The target was a DUF397 domain-containing protein from Streptosporangiaceae, and the sequence used may represent just one domain of it. Its binding site combined hydrophobic side chains from strands, helices and loops with several arginines and a few acidic residues.

Target sequence: MTGKTPFNPSAWHRPCNGGSCVELAFDGSRVGVRDSKDDGTGSVLTFTADEWAAFVRAVRRGRFDIAWFRRARRRARLFSRRRP

The starting design was a three-helix minibinder of 65 residues: GPEEIYSFASSILKSGPEMSIEEKIDIMAKAIQTNEMIYLGISEEEAERRYEEYKEELREIIKLL

Predicted starting complex, target first:
Amino acid sequence: MTGKTPFNPSAWHRPCNGGSCVELAFDGSRVGVRDSKDDGTGSVLTFTADEWAAFVRAVRRGRFDIAWFRRARRRARLFSRRRP
Amino acid sequence: GPEEIYSFASSILKSGPEMSIEEKIDIMAKAIQTNEMIYLGISEEEAERRYEEYKEELREIIKLL
């Protein structure tokens, strides 16, 4: 296999106890993320294990609060206008 | 800081290149709220409100890339 490899259908699990959430799959190197209401025909976001771990750490530190997003967005805009 | 935001948004854009930006935003907003319910203990009502706000913020951040 040299192209995209779909995740094993049996590898998907839901880390929450109900409601709308995402399902996750791990294939040893990649993490797949999909809508929990998907029956396997929907789109899948794919991240490396390192990218996913960084995301989880950010959530655990509270870096995805709305005030944080607004401040980060303003900094990113200013940062992209500045050059070394 | 801003490096974290660029890395996160860049990861979203690289994932699933055939998906629309709105599909990516929706899935990632759900991923953020799912992790917040698990790790921060927010209610489902609060999570639903934050989900809509996260979609708007992700949409704006992606425009900066």
């Amino acid at each position: 296999m040299t192209g995209k490899t779909p995740f094993n259908p049996s590898a998907w699990h839901r880390p929450c106890n109900g409601g709308s959430c995402v399902e996750l799959a791990f294939d040893g190197s990649r993490v797949g993320v999909r809508d929990s209401k998907d029956d396997g025909t929907g789109s899948v976001l794919t991240f490396t294990a390192d990218e996913w771990a960084a995301f989880v750490r950010a959530v655990r530190r509270g870096r995805f609060d709305i005030a944080w997003f607004r401040r980060a967005r303003r900094r990113a805009r200013l940062f992209s206008r500045r050059r070394p | 800081g801003p490096e974290e935001i660029y890395s996160f948004a860049s990861s979203i854009l690289k994932s699933g290149p055939e998906m629309s930006i709105e599909e990516k935003i929706d899935i990632m907003a759900k991923a953020i709220q799912t992790n917040e319910m698990i790790y921060l203990g927010i209610s489902e009502e609060e999570a639903e409100r934050r989900y809509e706000e996260y979609k708007e913020e992700l949409r704006e951040i992606i425009k900066l890339l």

None of these binders was made or tested, so all structures and binding effects are computed predictions.

In the starting model, binder helix 1 lay against target F47, F55, F64 and W68. Helix 2 crossed the target's strand residues V22, V33 and L45, and helix 3 met target I66, F69 and R73. Each mutant was built from and compared with the reference, meaning the best design so far. All substitutions were in the binder.

P2I and I5Y, when placed in the starting design, left predicted binding about where it was. Near the binder's N terminus, I2 kept proline's contact with target R75 but lost F79. In helix 1, Y5 still met target W68 and A72 but no longer F69, and binder Y6 lost its hydrogen bond to the backbone of target A76. This end of the binder apparently tolerated some repacking, but neither substitution was kept.

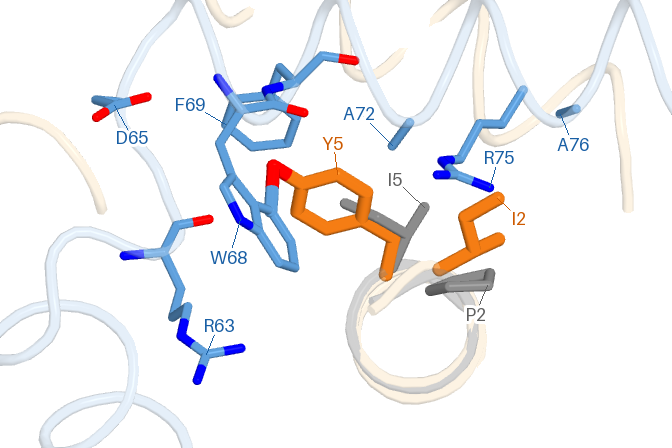
P2I and I5Y beside target W68, F69, A72 and R75, with old side chains gray, new ones orange and target residues blue. Throughout, dashed lines are the polar contacts of just the one model drawn; the discussion ignores those that don't recur across predictions.

Versus the reference, the mutant with G16M, K24F and I32F was predicted to bind far worse. Loop residue G16 had grazed target V44, while in helix 2, K24 had rested on target L45 and I32 had sat among F55, F64 and F69. The mutant could not be placed reliably, so its contacts were unknown. A phenylalanine at 32 may have crowded that aromatic cluster, although losing the flexible glycine or the lysine could also have mattered.

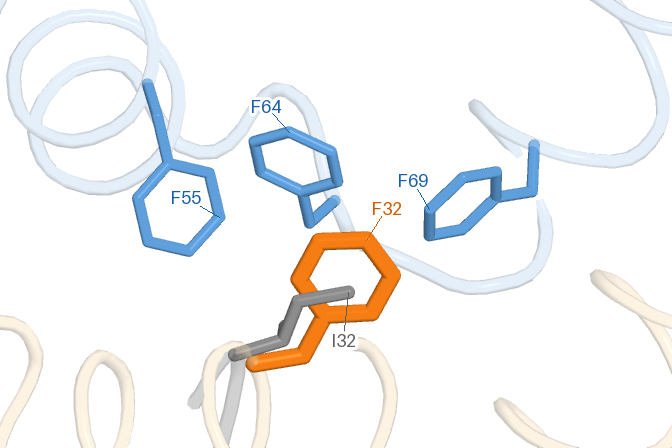
I32F laid onto the reference pose, among target F55, F64 and F69.

Judged against the reference, R50Q conferred essentially no change in modelled binding. Neither arginine nor glutamine at this helix 3 position made a lasting contact with the target, which probably explains why removing the charge mattered so little. The reference retained R50.

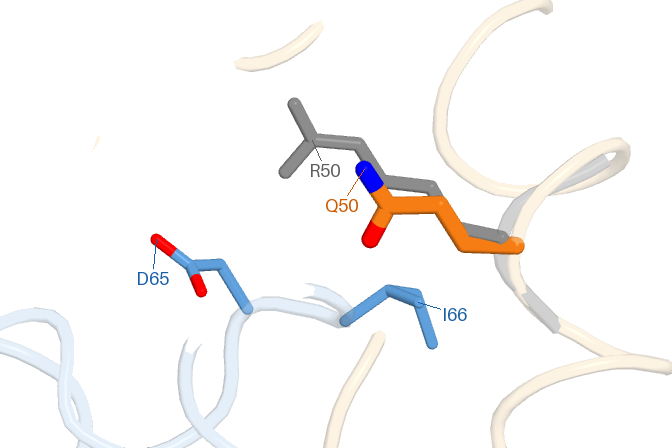
R50Q, shown with target D65 and I66.

Under E23D and L40M, the computed affinity hardly moved. Both helix 2 positions lay at the rim of the interface. The shorter D23 gave up a marginal contact with target S43, and M40 brushed target V59 where leucine had brushed both V59 and R60. These conservative substitutions seemed to have little to disturb, and neither was adopted.

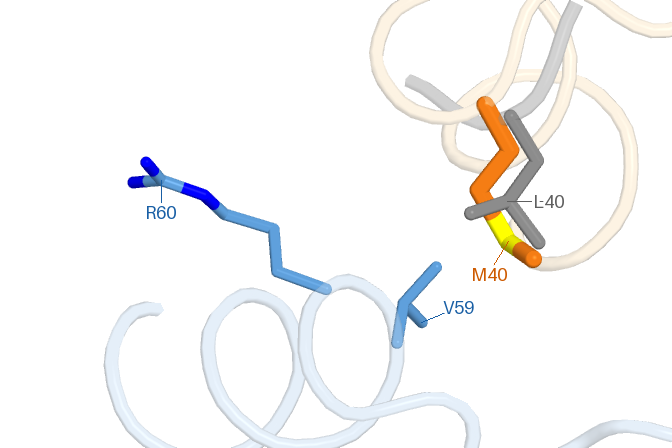
L40M beside target V59 and R60.

K30V, E36V and I61N, when placed in the reference, shifted predicted binding very unfavorably. In helix 2, K30 had formed a salt bridge with target D35, and E36 had lightly touched V59 and F64. In helix 3, I61 had lain against target F69 and R73. No dependable pose emerged. Valine cannot form a salt bridge and asparagine is a poor partner for a hydrophobic surface, so there was more than one plausible cause.

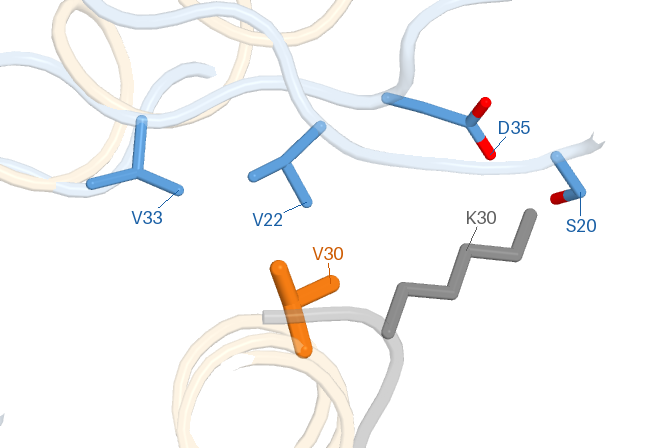
K30V laid onto the reference pose, near target S20, V22, V33 and D35.

Versus the reference, I12A was predicted to bind far better. Isoleucine at this helix 1 position had only skimmed target F47, whereas alanine nestled against both L45 and F47. Nearby contacts shifted too: binder E4 gained packing with target A58 and R63, P2 exchanged target R75 for W68, I5 lost target A72, and Y6 lost its hydrogen bond to target A76. The smaller side chain, which also favors helix formation, may have let helix 1 seat more snugly. This single mutant became the reference.

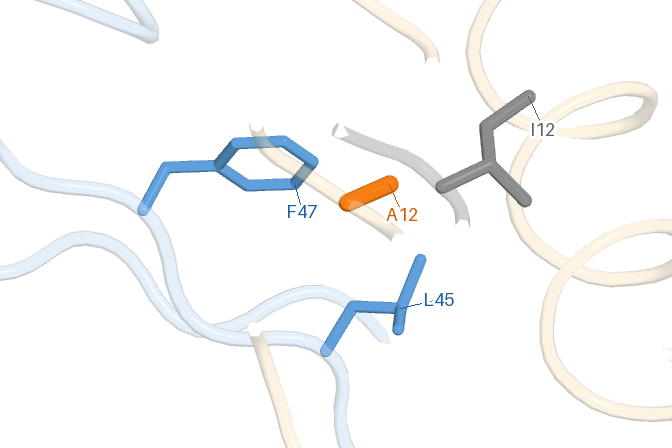
I12A beside target L45 and F47.

Judged against this new reference, S15P with I38M conferred greatly diminished binding in the prediction. Loop residue S15 had donated or accepted a hydrogen bond at the backbone of target T46, and I38 in helix 2 had leaned on target P15. The mutant had no trustworthy pose. Proline lacks both a hydroxyl and a backbone NH and restricts loop shape, so it may have broken that bond, though a cost from methionine could not be excluded.

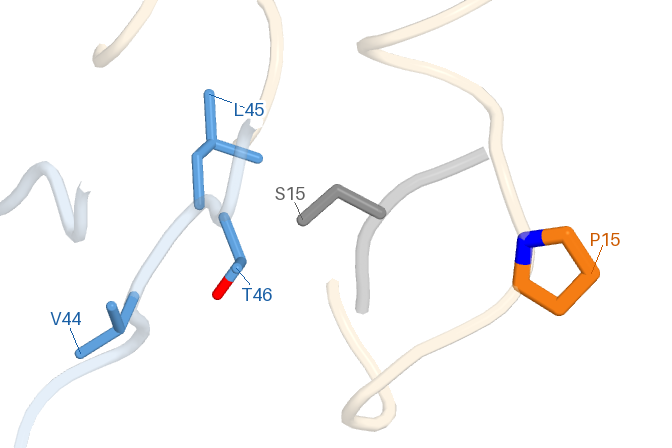
S15P laid onto the reference pose, alongside target V44, L45 and T46.

Under S11N and E36Q, the predicted affinity moved upward. In helix 1, N11 stayed against target F47 and E51 but lost serine's hydrogen bond to E51. In helix 2, Q36 formed a hydrogen bond to the backbone of target F64, which glutamate had scarcely reached. An amide can donate to a backbone carbonyl whereas a carboxylate cannot, which offered one possible explanation, but neither substitution was tried alone. Both entered the reference.

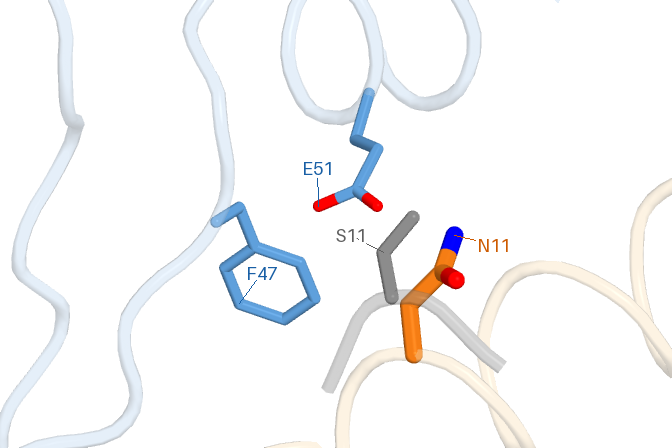
S11N beside target F47 and E51.

S15I and D26G, when placed in the reference, shifted modelled binding sharply for the worse. I15 still touched target T46 but lost the backbone hydrogen bond and the contact with L45. G26 removed a negative charge close to target D35, seemingly a benefit, yet glycine tends to destabilize helices. Farther away, binder Y6 lost its hold on target A72. The missing loop bond, a looser helix 2, or both may have outweighed any relief from repulsion.

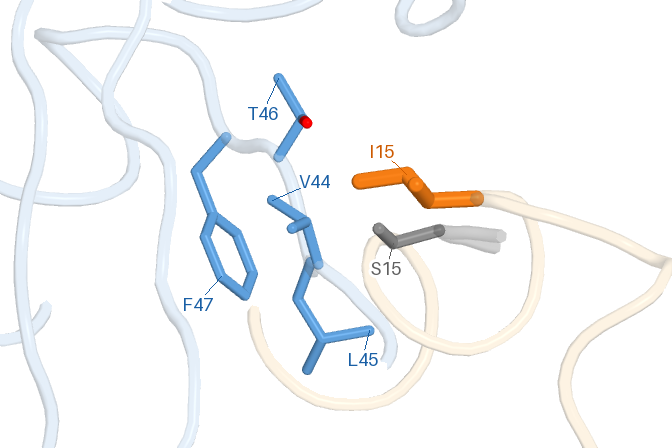
S15I alongside target V44, L45, T46 and F47.

Versus the reference, the mutant carrying E4Y, I5L and E57D was expected to bind far worse. Y4 preserved packing with target A58, R63 and F64 but gave up the salt bridge to R63. L5 held target F64 and F69 while losing W68 and A72. In helix 3, the shorter D57 paired with target R73 but no longer R70. Weaker charge pairing and thinner hydrophobic packing could each have contributed.

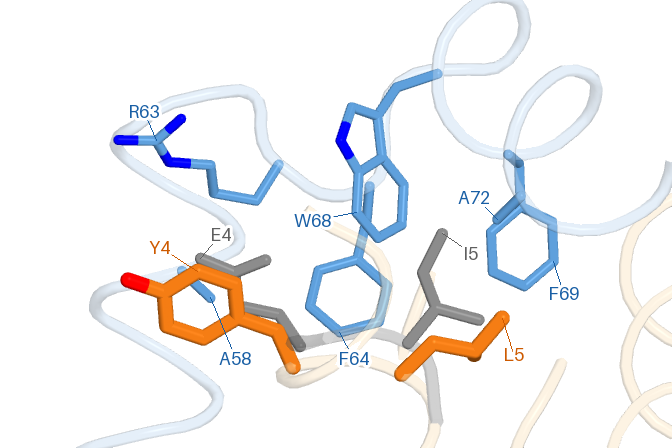
E4Y and I5L among target A58, R63, F64, W68, F69 and A72.

Judged against the reference, P2Q, L40M and E60Q conferred diminished predicted binding. P2 had contacted target W68, A72 and R75, but the more polar, flexible Q2 reached only W68. M40 kept target V59 and lost R60, while Q60 in helix 3 let go of target R73. A new hydrogen bond from binder E44 to the backbone of target G19 apparently did not compensate. L40M had been tolerated earlier, although position 40 was less engaged then.

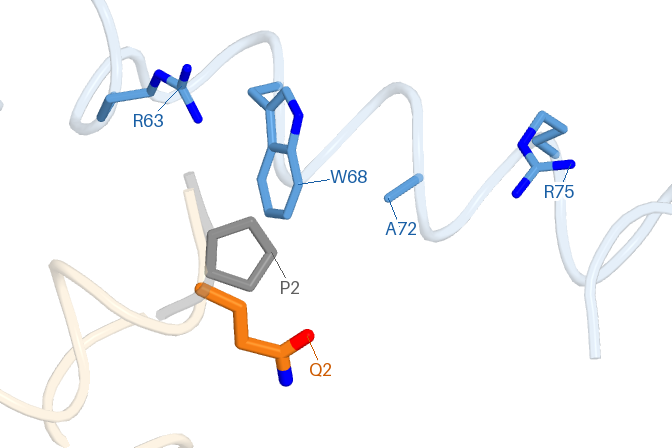
P2Q near target R63, W68, A72 and R75.

Under Y6F, Y51V and E53I, the computed affinity rose. Lacking a hydroxyl, F6 lost the hydrogen bond to the backbone of target A72, but it remained against A72 and A76 and added R81. In helix 3, V51 just reached target S20, where tyrosine had made no stable contact, and I53 stayed on target I66 without the former salt bridge to R70. Binder E60 gained a salt bridge to target R77, while Q36 lost its bond to target F64. Nonpolar side chains may have suited these patches better, though the credit could not be divided. All three were carried forward.

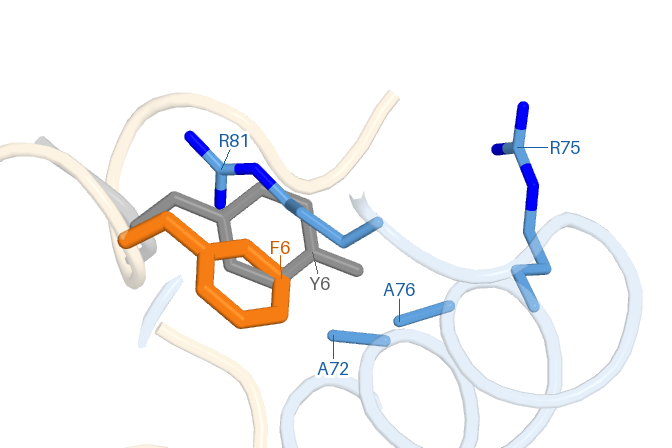
Y6F beside target A72, R75, A76 and R81.

I27T and E60V, when placed in the updated reference, left expected binding roughly unchanged. Threonine, branched like isoleucine, preserved the helix 2 contacts with target V33 and L45. V60 still lay against target R73 but could not pair with R77, suggesting that this salt bridge was dispensable. Neither substitution was kept.

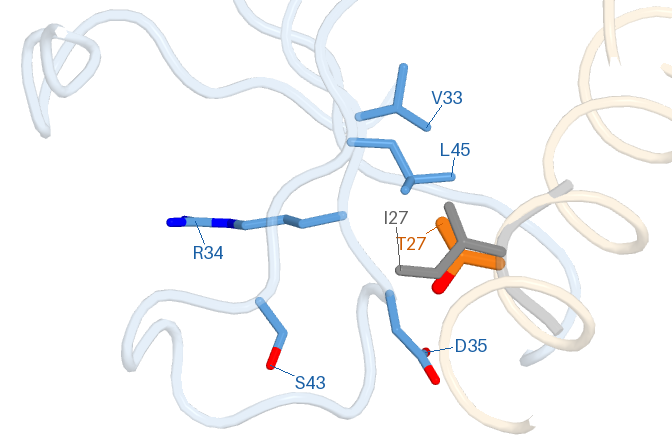
I27T near target V33, D35, S43 and L45.

Versus the reference, the combination of K30W, I38Y and E44R was predicted to bind far worse. K30 had touched target S20 and paired with D35, I38 had met target P15, and E44 in helix 3 had rested on target N17 and G18. The model gave no reliable arrangement of the complex. Larger side chains may have crowded this target loop, and the lysine partner of D35 was again missing.

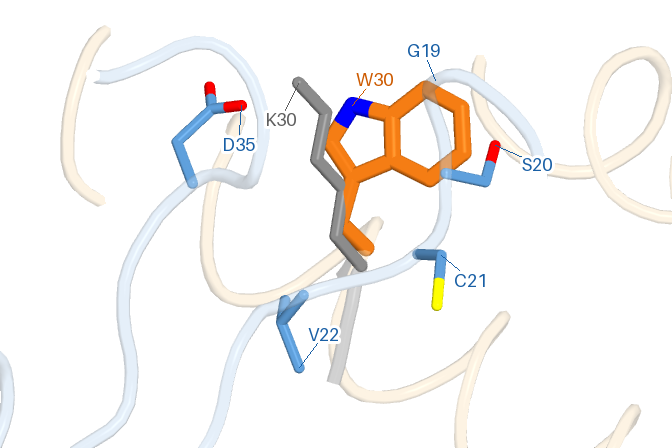
K30W laid onto the reference pose, near target S20, C21, V22 and D35.

Judged against the reference, E48F conferred no appreciable change in computed binding. Glutamate in helix 3 had formed a hydrogen bond to the backbone of target S20, whereas phenylalanine found no steady partner. That bond probably contributed little, as is common when water can replace a polar contact. The reference kept E48.

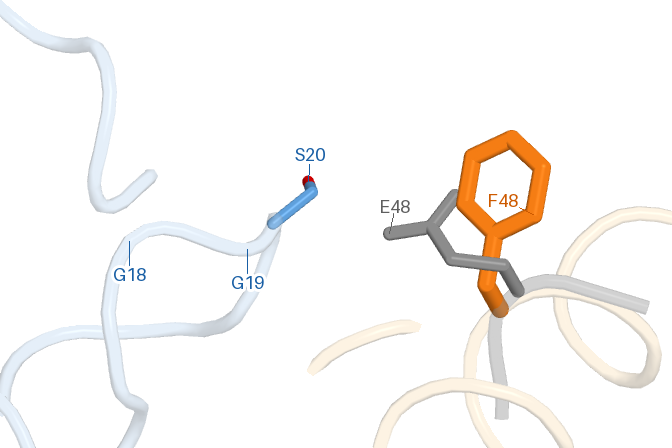
E48F near target G18, G19 and S20.

Under I5L, L58R and E60R, the predicted affinity moved steeply downward. I5 had contacted target F64, W68 and F69, L58 in helix 3 had also met F69, and E60 had lain by R73 while pairing with R77. With no credible pose, the cause could only be inferred. R58 would bring charge into a hydrophobic cluster, and R60 would face the target's own arginines. I5L had also appeared in an earlier unfavorable mutant, but was never tried alone.

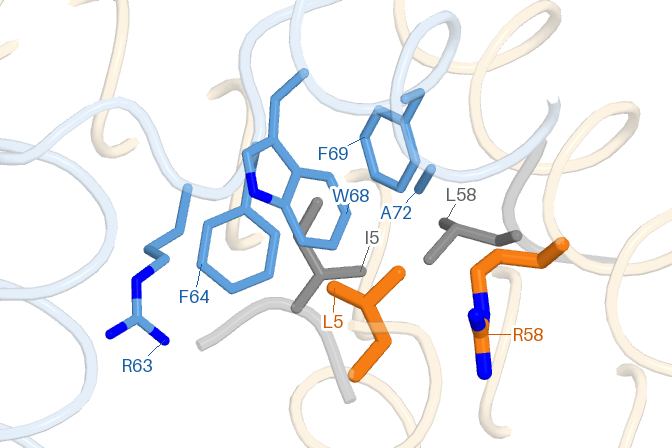
I5L and L58R laid onto the reference pose, near target F64, W68 and F69.

The best design overall carried Y6F, S11N, I12A, E36Q, Y51V and E53I. Its interface was modelled with confidence, and it was predicted to bind far better than the starting design.

Final sequence: GPEEIFSFASNALKSGPEMSIEEKIDIMAKAIQTNQMIYLGISEEEAERRVEIYKEELREIIKLL

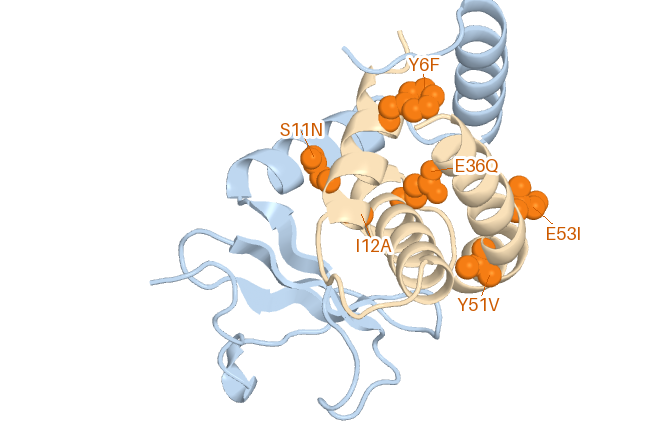
The whole final complex, with the target pale blue, the binder pale orange and side chains that differ from the start as orange spheres.

Taken together, the predictions favored a binder that covered target F55, F64, W68 and F69 with hydrophobic side chains, supplied here by I5, F8, I32, Y54, L58 and I61. Opposite target F47 they favored a small residue at binder position 12, where alanine gave the only gain traceable to a single substitution. Amides at 11 and 36 were favored as a pair, and nonpolar residues at 6, 51 and 53 as a group.

Around that core, the favored designs kept binder S15 bonded to the backbone of target T46, K30 paired with target D35, and E4 and E57 paired with target R63 and R70/R73, respectively. Binder positions 23, 27, 48 and 50 tolerated the substitutions tried. The predictions argued against extra bulk at 12 and, less certainly because the substitutions came in groups, against aromatic residues at 30, 32 and 38, polar or charged residues at 58 and 61, leucine at 5, glycine at 26, a positive charge at 60, and loss of the serine at 15.